# Side-chain swaps in a minibinder against a putative pterin-4-alpha-carbinolamine dehydratase

A phenylalanine projecting from a helix marks one end of the site considered here, on the putative pterin-4-alpha-carbinolamine dehydratase of Limnohabitans sp. 103DPR2. From that ring, the helical surface runs past aliphatic side chains to a serine and two glutamates, with a strand alongside.

Target sequence: MTLERLDPDQIEACMKNLHQWQHAVSESCITKEWRFANFKTAIAMLVKVSELAEQHNHHPEMVSAYTTVRIKLWTHDVQGLSTKDFELAQAIDNLVAQVF

Starting minibinder, 67 residues: GRITIEFRDEDEDLEEPEIVEKDEDGAAVLRFKNKDGETPLEIRSKSARKLTAERLAPNTWRVTLDF

Modelled complex:
């Protein structure tokens, strides 16, 4: 399966299926930030996201400070956004909604 | 693959964690204890084959998950 870079109209359509993700056009990525009740919960979330990333064979950039987690998704091979970014973003939103 | 998590511990004075390569459920585990002997943070993954930790600063840790 050949991974392709999404165009702006495709990105807009994909963004409508996500909750509160932001499209950083200048960086060609999507990002989202969460604040959890405590740092143990924030760390637990990051561990579960790491497991999802491995399952999807697609790895985000993740930053945590205290109770705040920021995740950045993009696809190196296409120098922008692909369906893999949005599939993982959706899985992360589902994970947080169901578990946290 | 390999994924890293960096975190800051505002509420805890965590010591070097105990590393468990495989617990009874088959999970890799890091157990962080505080000076009182309590275990305020436990990181577990059944998917990762190895977990390691490195202190970057007094309140900052890097955890690496190897899958």
């Amino acid at each position: 399966m050949t991974l392709e870079r999404l165009d702006p109209d495709q990105i807009e359509a994909c963004m409508k299926n996500l909750h509160q993700w932001q499209h950083a056009v200048s960086e060609s990525c999507i990002t989202k930030e969460w604040r959890f009740a405590n740092f143990k919960t924030a760390i637990a979330m990051l561990v579960k996201v790491s497991e999802l990333a491995e399952q999807h064979n697609h790895h985000p950039e993740m930053v945590s400070a205290y109770t705040t987690v920021r995740i950045k998704l993009w696809t190196h091979d296409v120098q922008g956004l692909s369906t893999k970014d949005f599939e993982l973003a959706q899985a992360i939103d589902n994970l947080v909604a169901q578990v946290f | 693959g390999r994924i890293t998590i960096e975190f800051r511990d505002e509420d805890e004075d965590l010591e070097e964690p105990e590393i468990v390569e495989k617990d009874e459920d088959g999970a890799a585990v890091l157990r962080f204890k505080n000076k009182d002997g309590e275990t305020p943070l436990e990181i577990r993954s059944k998917s990762a084959r190895k977990l390691t930790a490195e202190r970057l600063a007094p309140n900052t840790w890097r955890v690496t998950l190897d899958f």

All structures were computed rather than measured, so every effect on binding drawn from them is a prediction.

In the starting model, Ile3, Ile5 and Phe7 of the binder's first strand lay along the target helix, with Phe7 against the target's Phe39. The fourth and sixth strands supplied further contacts. Each round was built on and compared with the reference, the best design up to that point.

## Round 1: Ile3Leu/Leu65Asp

Ile3Leu/Leu65Asp yielded a binder predicted to grip the target far less firmly than the reference. Binder Ile3 had rested against target Ser50 and His59, and binder Leu65 against the same serine. The variant could not be placed reliably. Burying a carboxylate in place of leucine may have been costly, although the altered branching at position 3 could also have contributed.

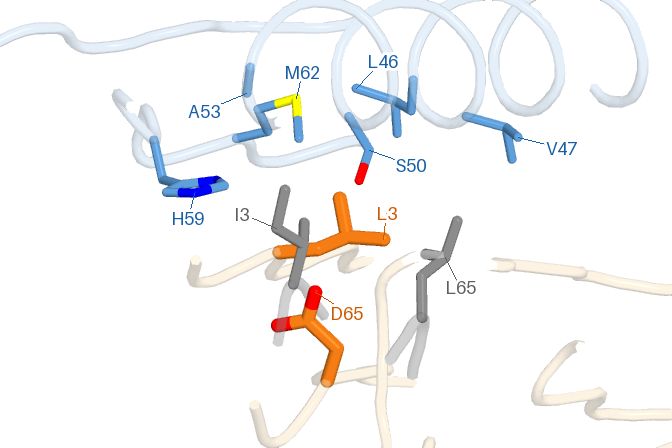
Ile3Leu/Leu65Asp, with old side chains in gray, new ones in orange, and target residues including Val47, Ser50 and His59 in blue. Here and below, any dashes link polar atoms that lie close in one sampled model; the text goes by what most predictions agree on, which may be fewer bonds.

## Round 2: Ile43Asp/Leu65Phe

According to the model, Ile43Asp/Leu65Phe probably impaired recognition of the target. The binder's Ile43, on the fourth strand, had met the target's own Ile43, while Leu65 on the sixth strand touched target Ser50. No dependable arrangement emerged afterward. Aspartate would be a poor partner for isoleucine, and phenylalanine may have crowded the serine.

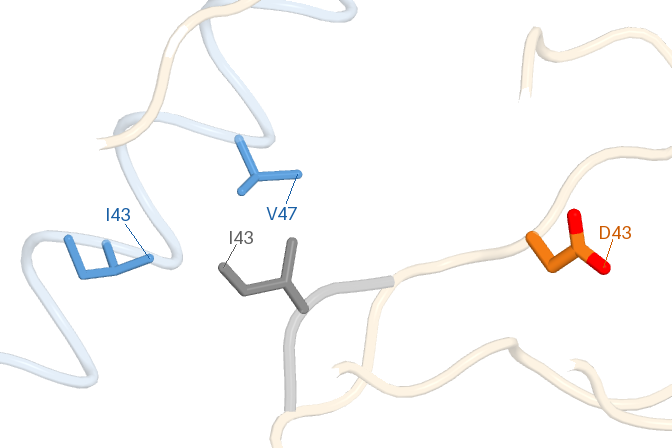
Ile43Asp, laid onto the earlier design's pose, beside target Ile43 and Val47.

## Round 3: Ile5Leu/Glu12Asp

Set against the reference, Ile5Leu/Glu12Asp showed inferior predicted binding. Binder Ile5 had contacted target Leu46 and Val47, and the binder's loop residue Glu12 had reached target Phe39. Both swaps conserved chemical character, which suggests a sensitivity to shape or reach, but the new complex was too uncertain to show a cause.

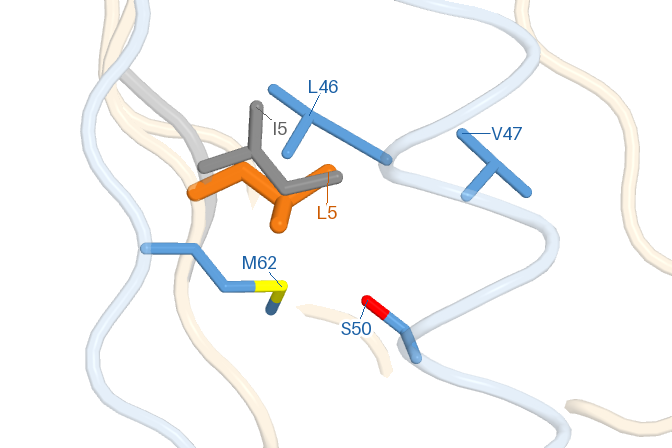
Ile5Leu among target Leu46, Val47, Ser50 and Met62.

## Round 4: Glu10Asp/Phe67Ile

Glu10Asp/Phe67Ile gave a looser computed binder than the reference. Glu10, in a binder loop, had leaned on target Tyr66, and the terminal Phe67 had covered target Glu51 and Glu54. The variant's position was unresolved. An aromatic face can lie across the methylene groups of glutamates, which the smaller isoleucine may have covered less well.

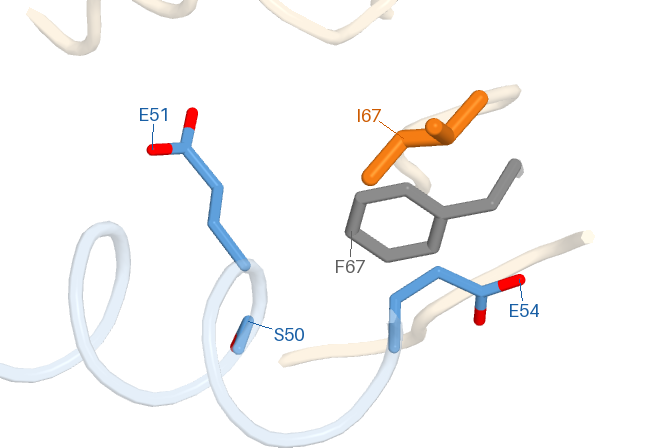
Phe67Ile beside target Ser50, Glu51 and Glu54.

## Round 5: Phe7Leu/Phe67Arg

With Phe7Leu/Phe67Arg in place, the binder was expected to bind worse. The swaps removed one ring from target Phe39 and Ile43 and another from target Glu51 and Glu54. Arginine might seem a natural partner for those glutamates, but the model offered no trustworthy placement in which to look for a salt bridge.

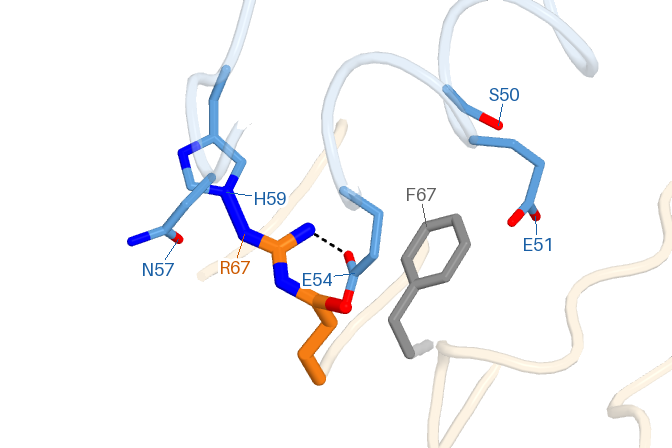
Phe67Arg with target Ser50, Glu51, Glu54, Asn57 and His59.

## Round 6: Glu12Ser/Phe67Met

Introducing Glu12Ser/Phe67Met decreased the predicted affinity. Serine shortened the side chain that had reached target Phe39, and methionine replaced the flat ring over target Glu51 and Glu54 with a flexible chain. The new contacts could not be established, and either swap may have been responsible.

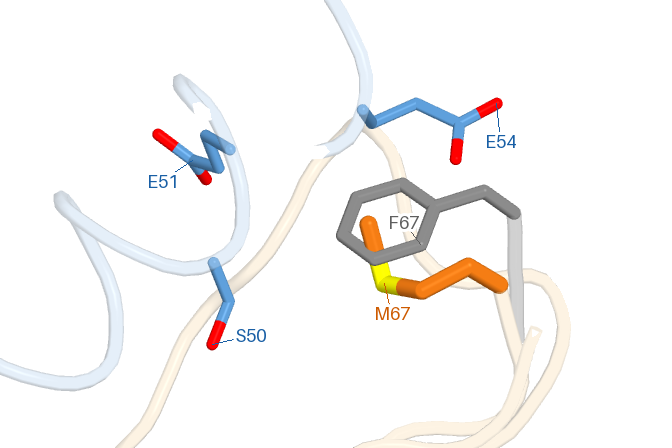
Phe67Met near target Ser50, Glu51 and Glu54.

## Round 7: Glu12Asp/Phe67His

Glu12Asp/Phe67His produced a weaker modelled grip than the reference, still the starting design. The former contacts, with target Phe39 and with target Glu51 and Glu54 respectively, gave way to an ill-defined complex. Histidine's smaller, more polar ring may have been an inadequate substitute, although Glu12Asp had also featured in the decline of round 3.

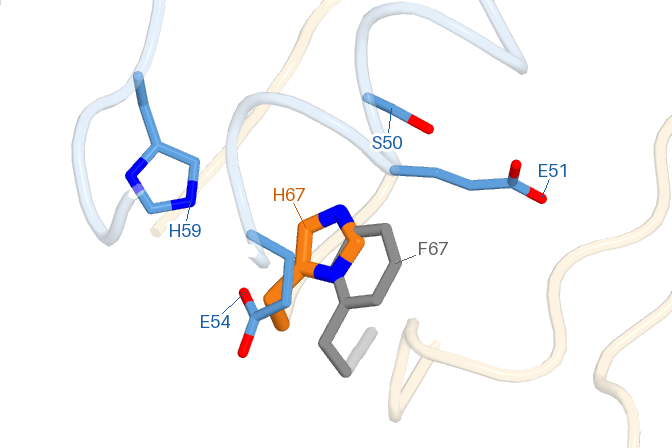
Phe67His with target Ser50, Glu51, Glu54 and His59.

## Round 8: Phe7Leu/Ile43Met

In the model, Phe7Leu/Ile43Met probably enhanced recognition, and the variant became the reference. Binder Leu7 kept the contacts with target Phe39 and Ile43, while binder Met43 reached target Val47 as well as Ile43. Binder Ile5 exchanged target Val47 for Met62, and binder Glu6 gained main-chain hydrogen bonds to target Met62 and Ser64.

Together, the swaps may have let the first strand settle against the target strand and pair with it as in a β-sheet. The presence of Phe7Leu here also cast suspicion on Phe67Arg in round 5.

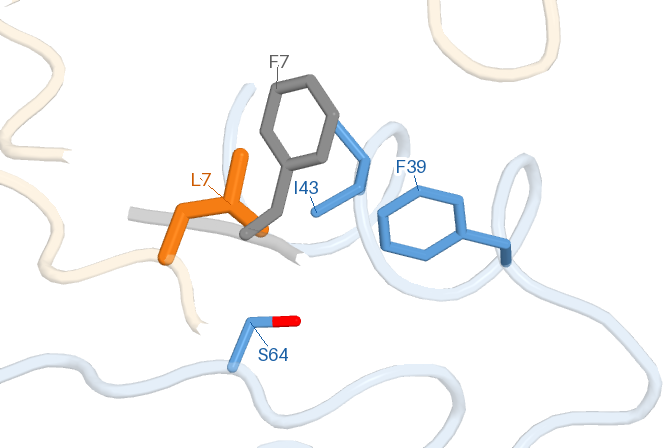
Phe7Leu beside target Phe39, Ile43 and Ser64.

## Round 9: Gly1Glu/Thr39Ile

The predicted binding of Gly1Glu/Thr39Ile was inferior to that of the new reference. The backbone of binder Gly1 had hydrogen-bonded to target Glu54, whereas Glu1 only grazed target His59. Binder position 39, in a loop, made no lasting contact in either form. The binder shifted and gained contacts, including a hydrogen bond from its Ser45 to target Glu54, but these apparently did not offset losses such as the bond from its Glu6 to target Met62.

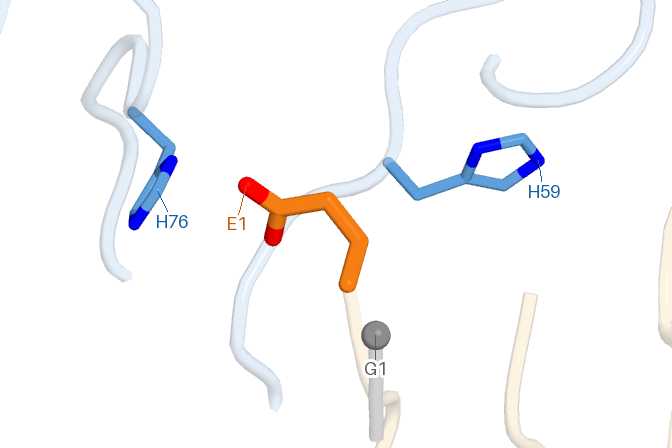
Gly1Glu, with the old binder laid onto the new pose, near target His59 and His76.

## Round 10: Glu6Gly/Met43Ile

Glu6Gly/Met43Ile was computed to be a looser binder than the reference. Binder Gly6 retained the backbone bonds to target Met62 and Ser64, but the restored isoleucine only brushed target Ile43 and Val47, and binder Gly1 lost its bond to target Glu54. This suggested that methionine's reach mattered, although glycine may also have destabilized the strand.

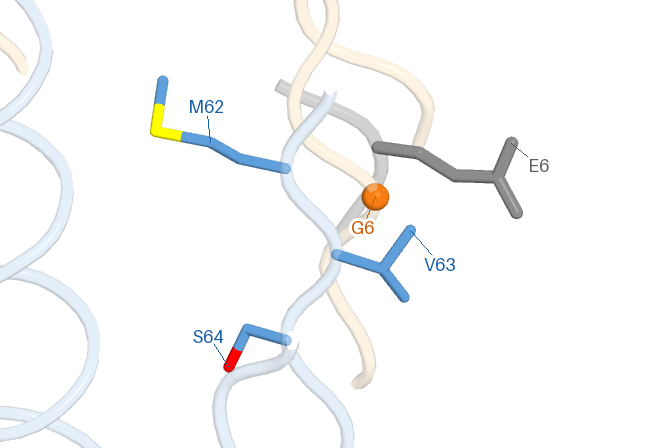
Glu6Gly alongside target Met62, Val63 and Ser64.

## Round 11: Arg8Gln/Glu10Gln

With Arg8Gln/Glu10Gln, predicted binding was about the same, and the reference was kept. Binder Gln8 lost arginine's contact with target Val63 but preserved the contact with Ala65 and the backbone bonds to Ser64 and Tyr66. Binder residue 10 went from skimming target Ala65 to resting on Tyr66. Neither charge appeared essential, perhaps because this stretch held on largely through its main chain.

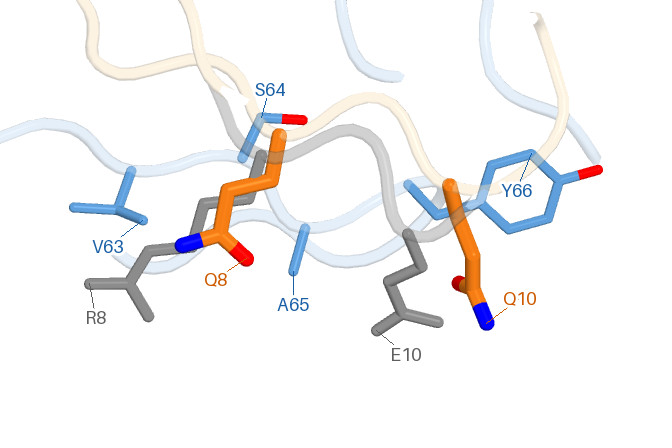
Arg8Gln/Glu10Gln with target Val63, Ser64, Ala65 and Tyr66.

## Round 12: Ile5Met/Ser47Lys

Introducing Ile5Met/Ser47Lys increased the computed affinity, and both swaps were carried forward. Each kept its predecessor's target partners: Leu46 and Met62 for Met5, and Glu51 for the loop residue Lys47. Binder Glu6 gained a contact with target Val63, while binder Arg8 lost its backbone bond to target Tyr66. Methionine may have fitted the nonpolar surface more closely, and lysine may have complemented the acidic patch, though no salt bridge was seen.

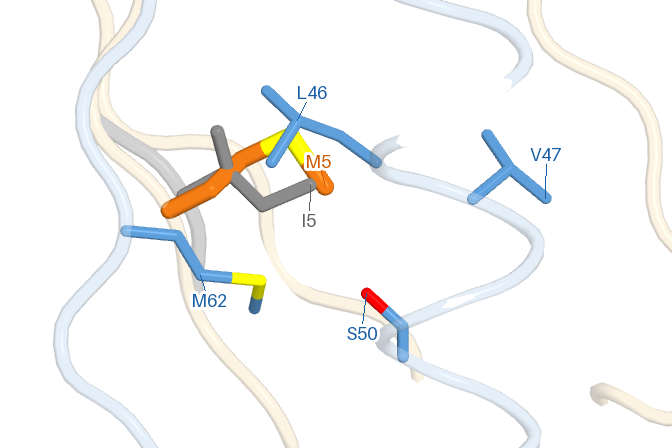
Ile5Met among target Leu46, Val47, Ser50 and Met62.

## Round 13: Met5Ile/Pro40Val

Met5Ile/Pro40Val yielded a binder expected to hold the target less firmly. Binder Ile5 still met target Leu46 and Met62, and Val40 lightly touched target Phe39, where proline had made no persistent contact. The contacts explained little. The result was consistent with a preference for Met5, but removing a loop proline could have had its own cost.

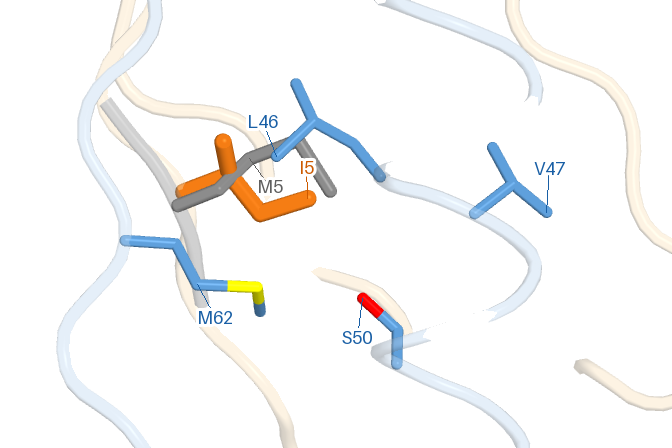
Met5Ile with target Leu46, Val47, Ser50 and Met62.

## Round 14: Ile3Val/Leu7Met

By the model's estimate, Ile3Val/Leu7Met probably improved recognition, and it became the reference. Binder Val3 kept isoleucine's contacts with target Ser50, Ala53 and His59. Binder Leu7 had by then been touching only target Ile43, whereas Met7 engaged Phe39 too.

Binder Met5 and Asp9 gained target Val47 and Phe39, respectively, and binder Arg8 recovered its backbone bond to target Tyr66 while leaving Val63 and Ala65. Less bulk at one end and more reach at the other may have seated the strand more evenly.

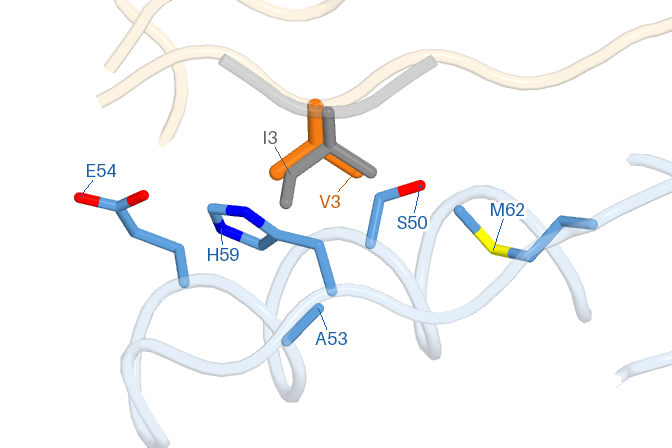
Ile3Val beside target Ser50, Ala53, Glu54, His59 and Met62.

## Round 15: Val3Ser/Leu65Phe

Compared with the reference, Val3Ser/Leu65Phe had far inferior predicted binding. Binder Ser3 formed hydrogen bonds to target His59 and the Ser50 backbone but gave up valine's packing against Ala53 and His59. Binder Phe65 extended from target Ser50 onto Val47, which binder Met5 no longer touched. The new bonds may not have repaid the cost of burying a hydroxyl, or the ring may have displaced its neighbours.

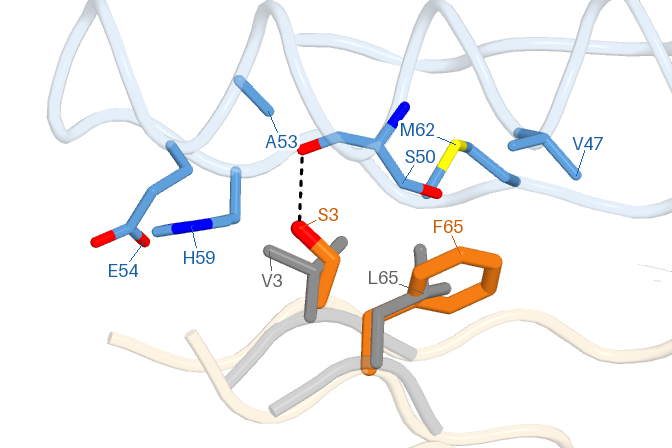
Val3Ser/Leu65Phe among target residues including Val47, Ser50, Ala53 and His59.

## Round 16: Val3Ala/Glu6Lys

Val3Ala/Glu6Lys was modelled as about as tight a binder as the reference, and was not adopted. Binder Ala3 kept target Ser50 but lost Ala53 and His59. Binder Lys6 preserved the backbone bonds to target Met62 and Ser64 and the contact with Val63. Unless the swaps offset each other, both a smaller residue at position 3 and charge reversal at position 6 were tolerated.

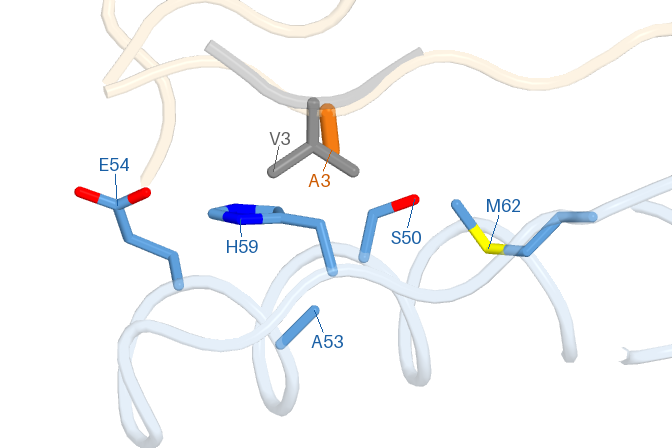
Val3Ala near target Ser50, Ala53, Glu54, His59 and Met62.

## Round 17: Met7Gln/Phe67Ser

With Met7Gln/Phe67Ser in place, the binder was predicted to bind far worse. Its Met7 had covered target Phe39 and Ile43, and its Phe67 target Ser50, Glu51 and Glu54. No credible docking remained, plausibly because polar groups had replaced hydrophobic anchors at both ends of the site.

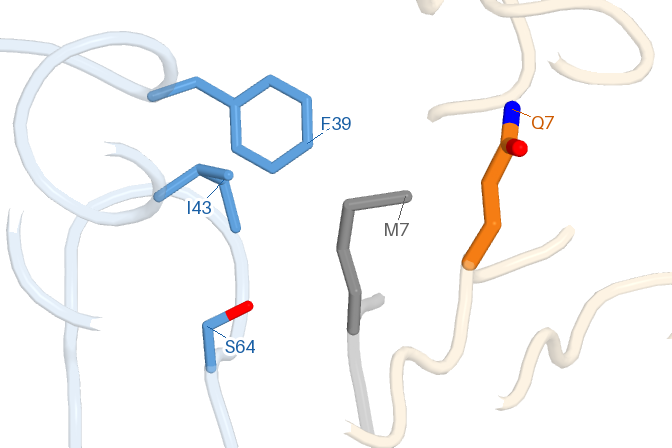
Met7Gln, laid onto the earlier design's pose, with target Phe39, Ile43 and Ser64.

## Round 18: Val3Leu/Arg44Leu

Introducing Val3Leu/Arg44Leu sharply decreased the expected affinity. Binder Val3 had fitted against target Ser50, Ala53 and His59, while Arg44 on the fourth strand had only marginal contact with target Val47. As in round 1, a variant bearing Leu3 had no reliable placement. Leucine's shape may not suit this niche, though neither round isolated it.

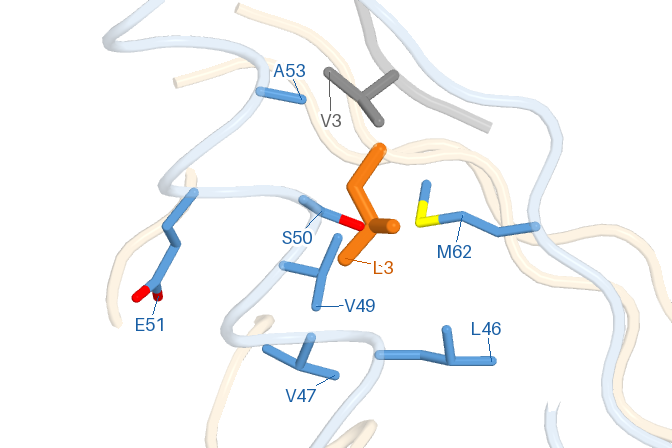
Val3Leu, laid onto the earlier design's pose, among target residues including Leu46, Ser50, Ala53 and Met62.

## Round 19: Gly1Glu/Leu14Phe

Gly1Glu/Leu14Phe gave a far weaker predicted grip than the reference. In a binder loop, Phe14 made fuller contact with target Phe39 than leucine had. Binder Glu1 touched and hydrogen-bonded to target His59, but lost glycine's backbone bond to Glu54 and brought a negative charge close to that carboxylate. The lost bond, as in round 9, and the added repulsion probably outweighed the gains.

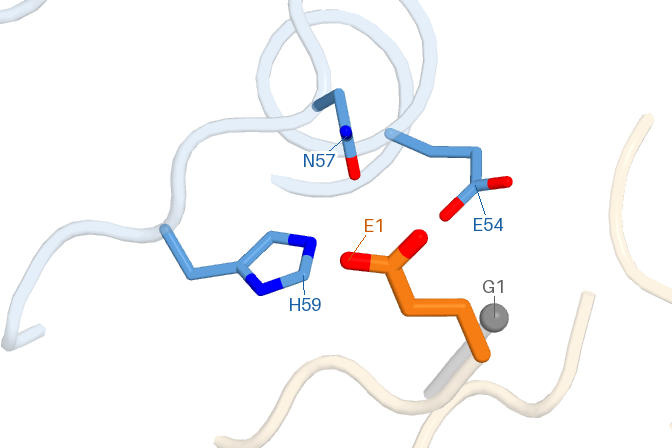
Gly1Glu beside target Glu54, Asn57 and His59.

## The resulting design: Ile3Val/Ile5Met/Phe7Met/Ile43Met/Ser47Lys

The best design overall was that of round 14, which built on rounds 8 and 12. It was predicted to bind far better than the start, and its interface was modelled with confidence.

Final sequence: GRVTMEMRDEDEDLEEPEIVEKDEDGAAVLRFKNKDGETPLEMRSKKARKLTAERLAPNTWRVTLDF

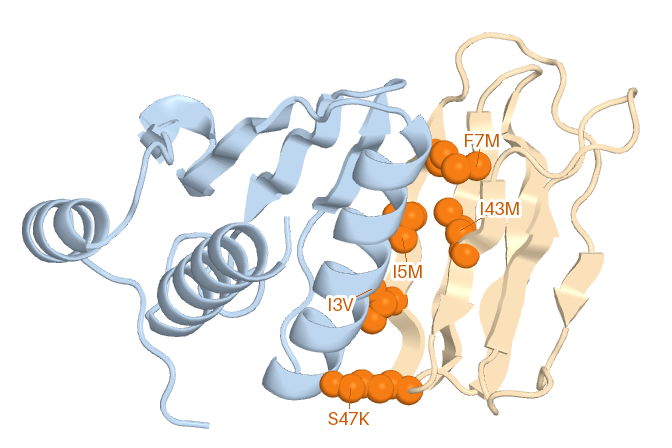
The whole final complex, with the target in pale blue, the binder in pale orange, and side chains that differ from the start as orange spheres.

## What the target wants from a binder

The predictions favored a first strand that paired with target Met62, Ser64 and Tyr66 through the backbone of binder positions 6 and 8, where side-chain charge seemed to matter little. Beside it they favored flexible nonpolar side chains: binder Met5 against target Leu46, Val47 and Met62, Met7 against target Phe39 and Ile43, and Met43 against target Ile43 and Val47.

Toward the acidic end, they favored a compact nonpolar residue, valine or alanine, at binder position 3, with Leu65 on target Ser50 and the ring of Phe67 across target Glu51 and Glu54. Binder Lys47 sat beside target Glu51, and binder Gly1 bonded to target Glu54.

Because swaps were always paired, the cautions are inferences. The predictions disfavored binders with glutamate at position 1, leucine or serine at 3, glycine at 6, glutamine at 7, aspartate at 43, aspartate or phenylalanine at 65, or any tested replacement of Phe67.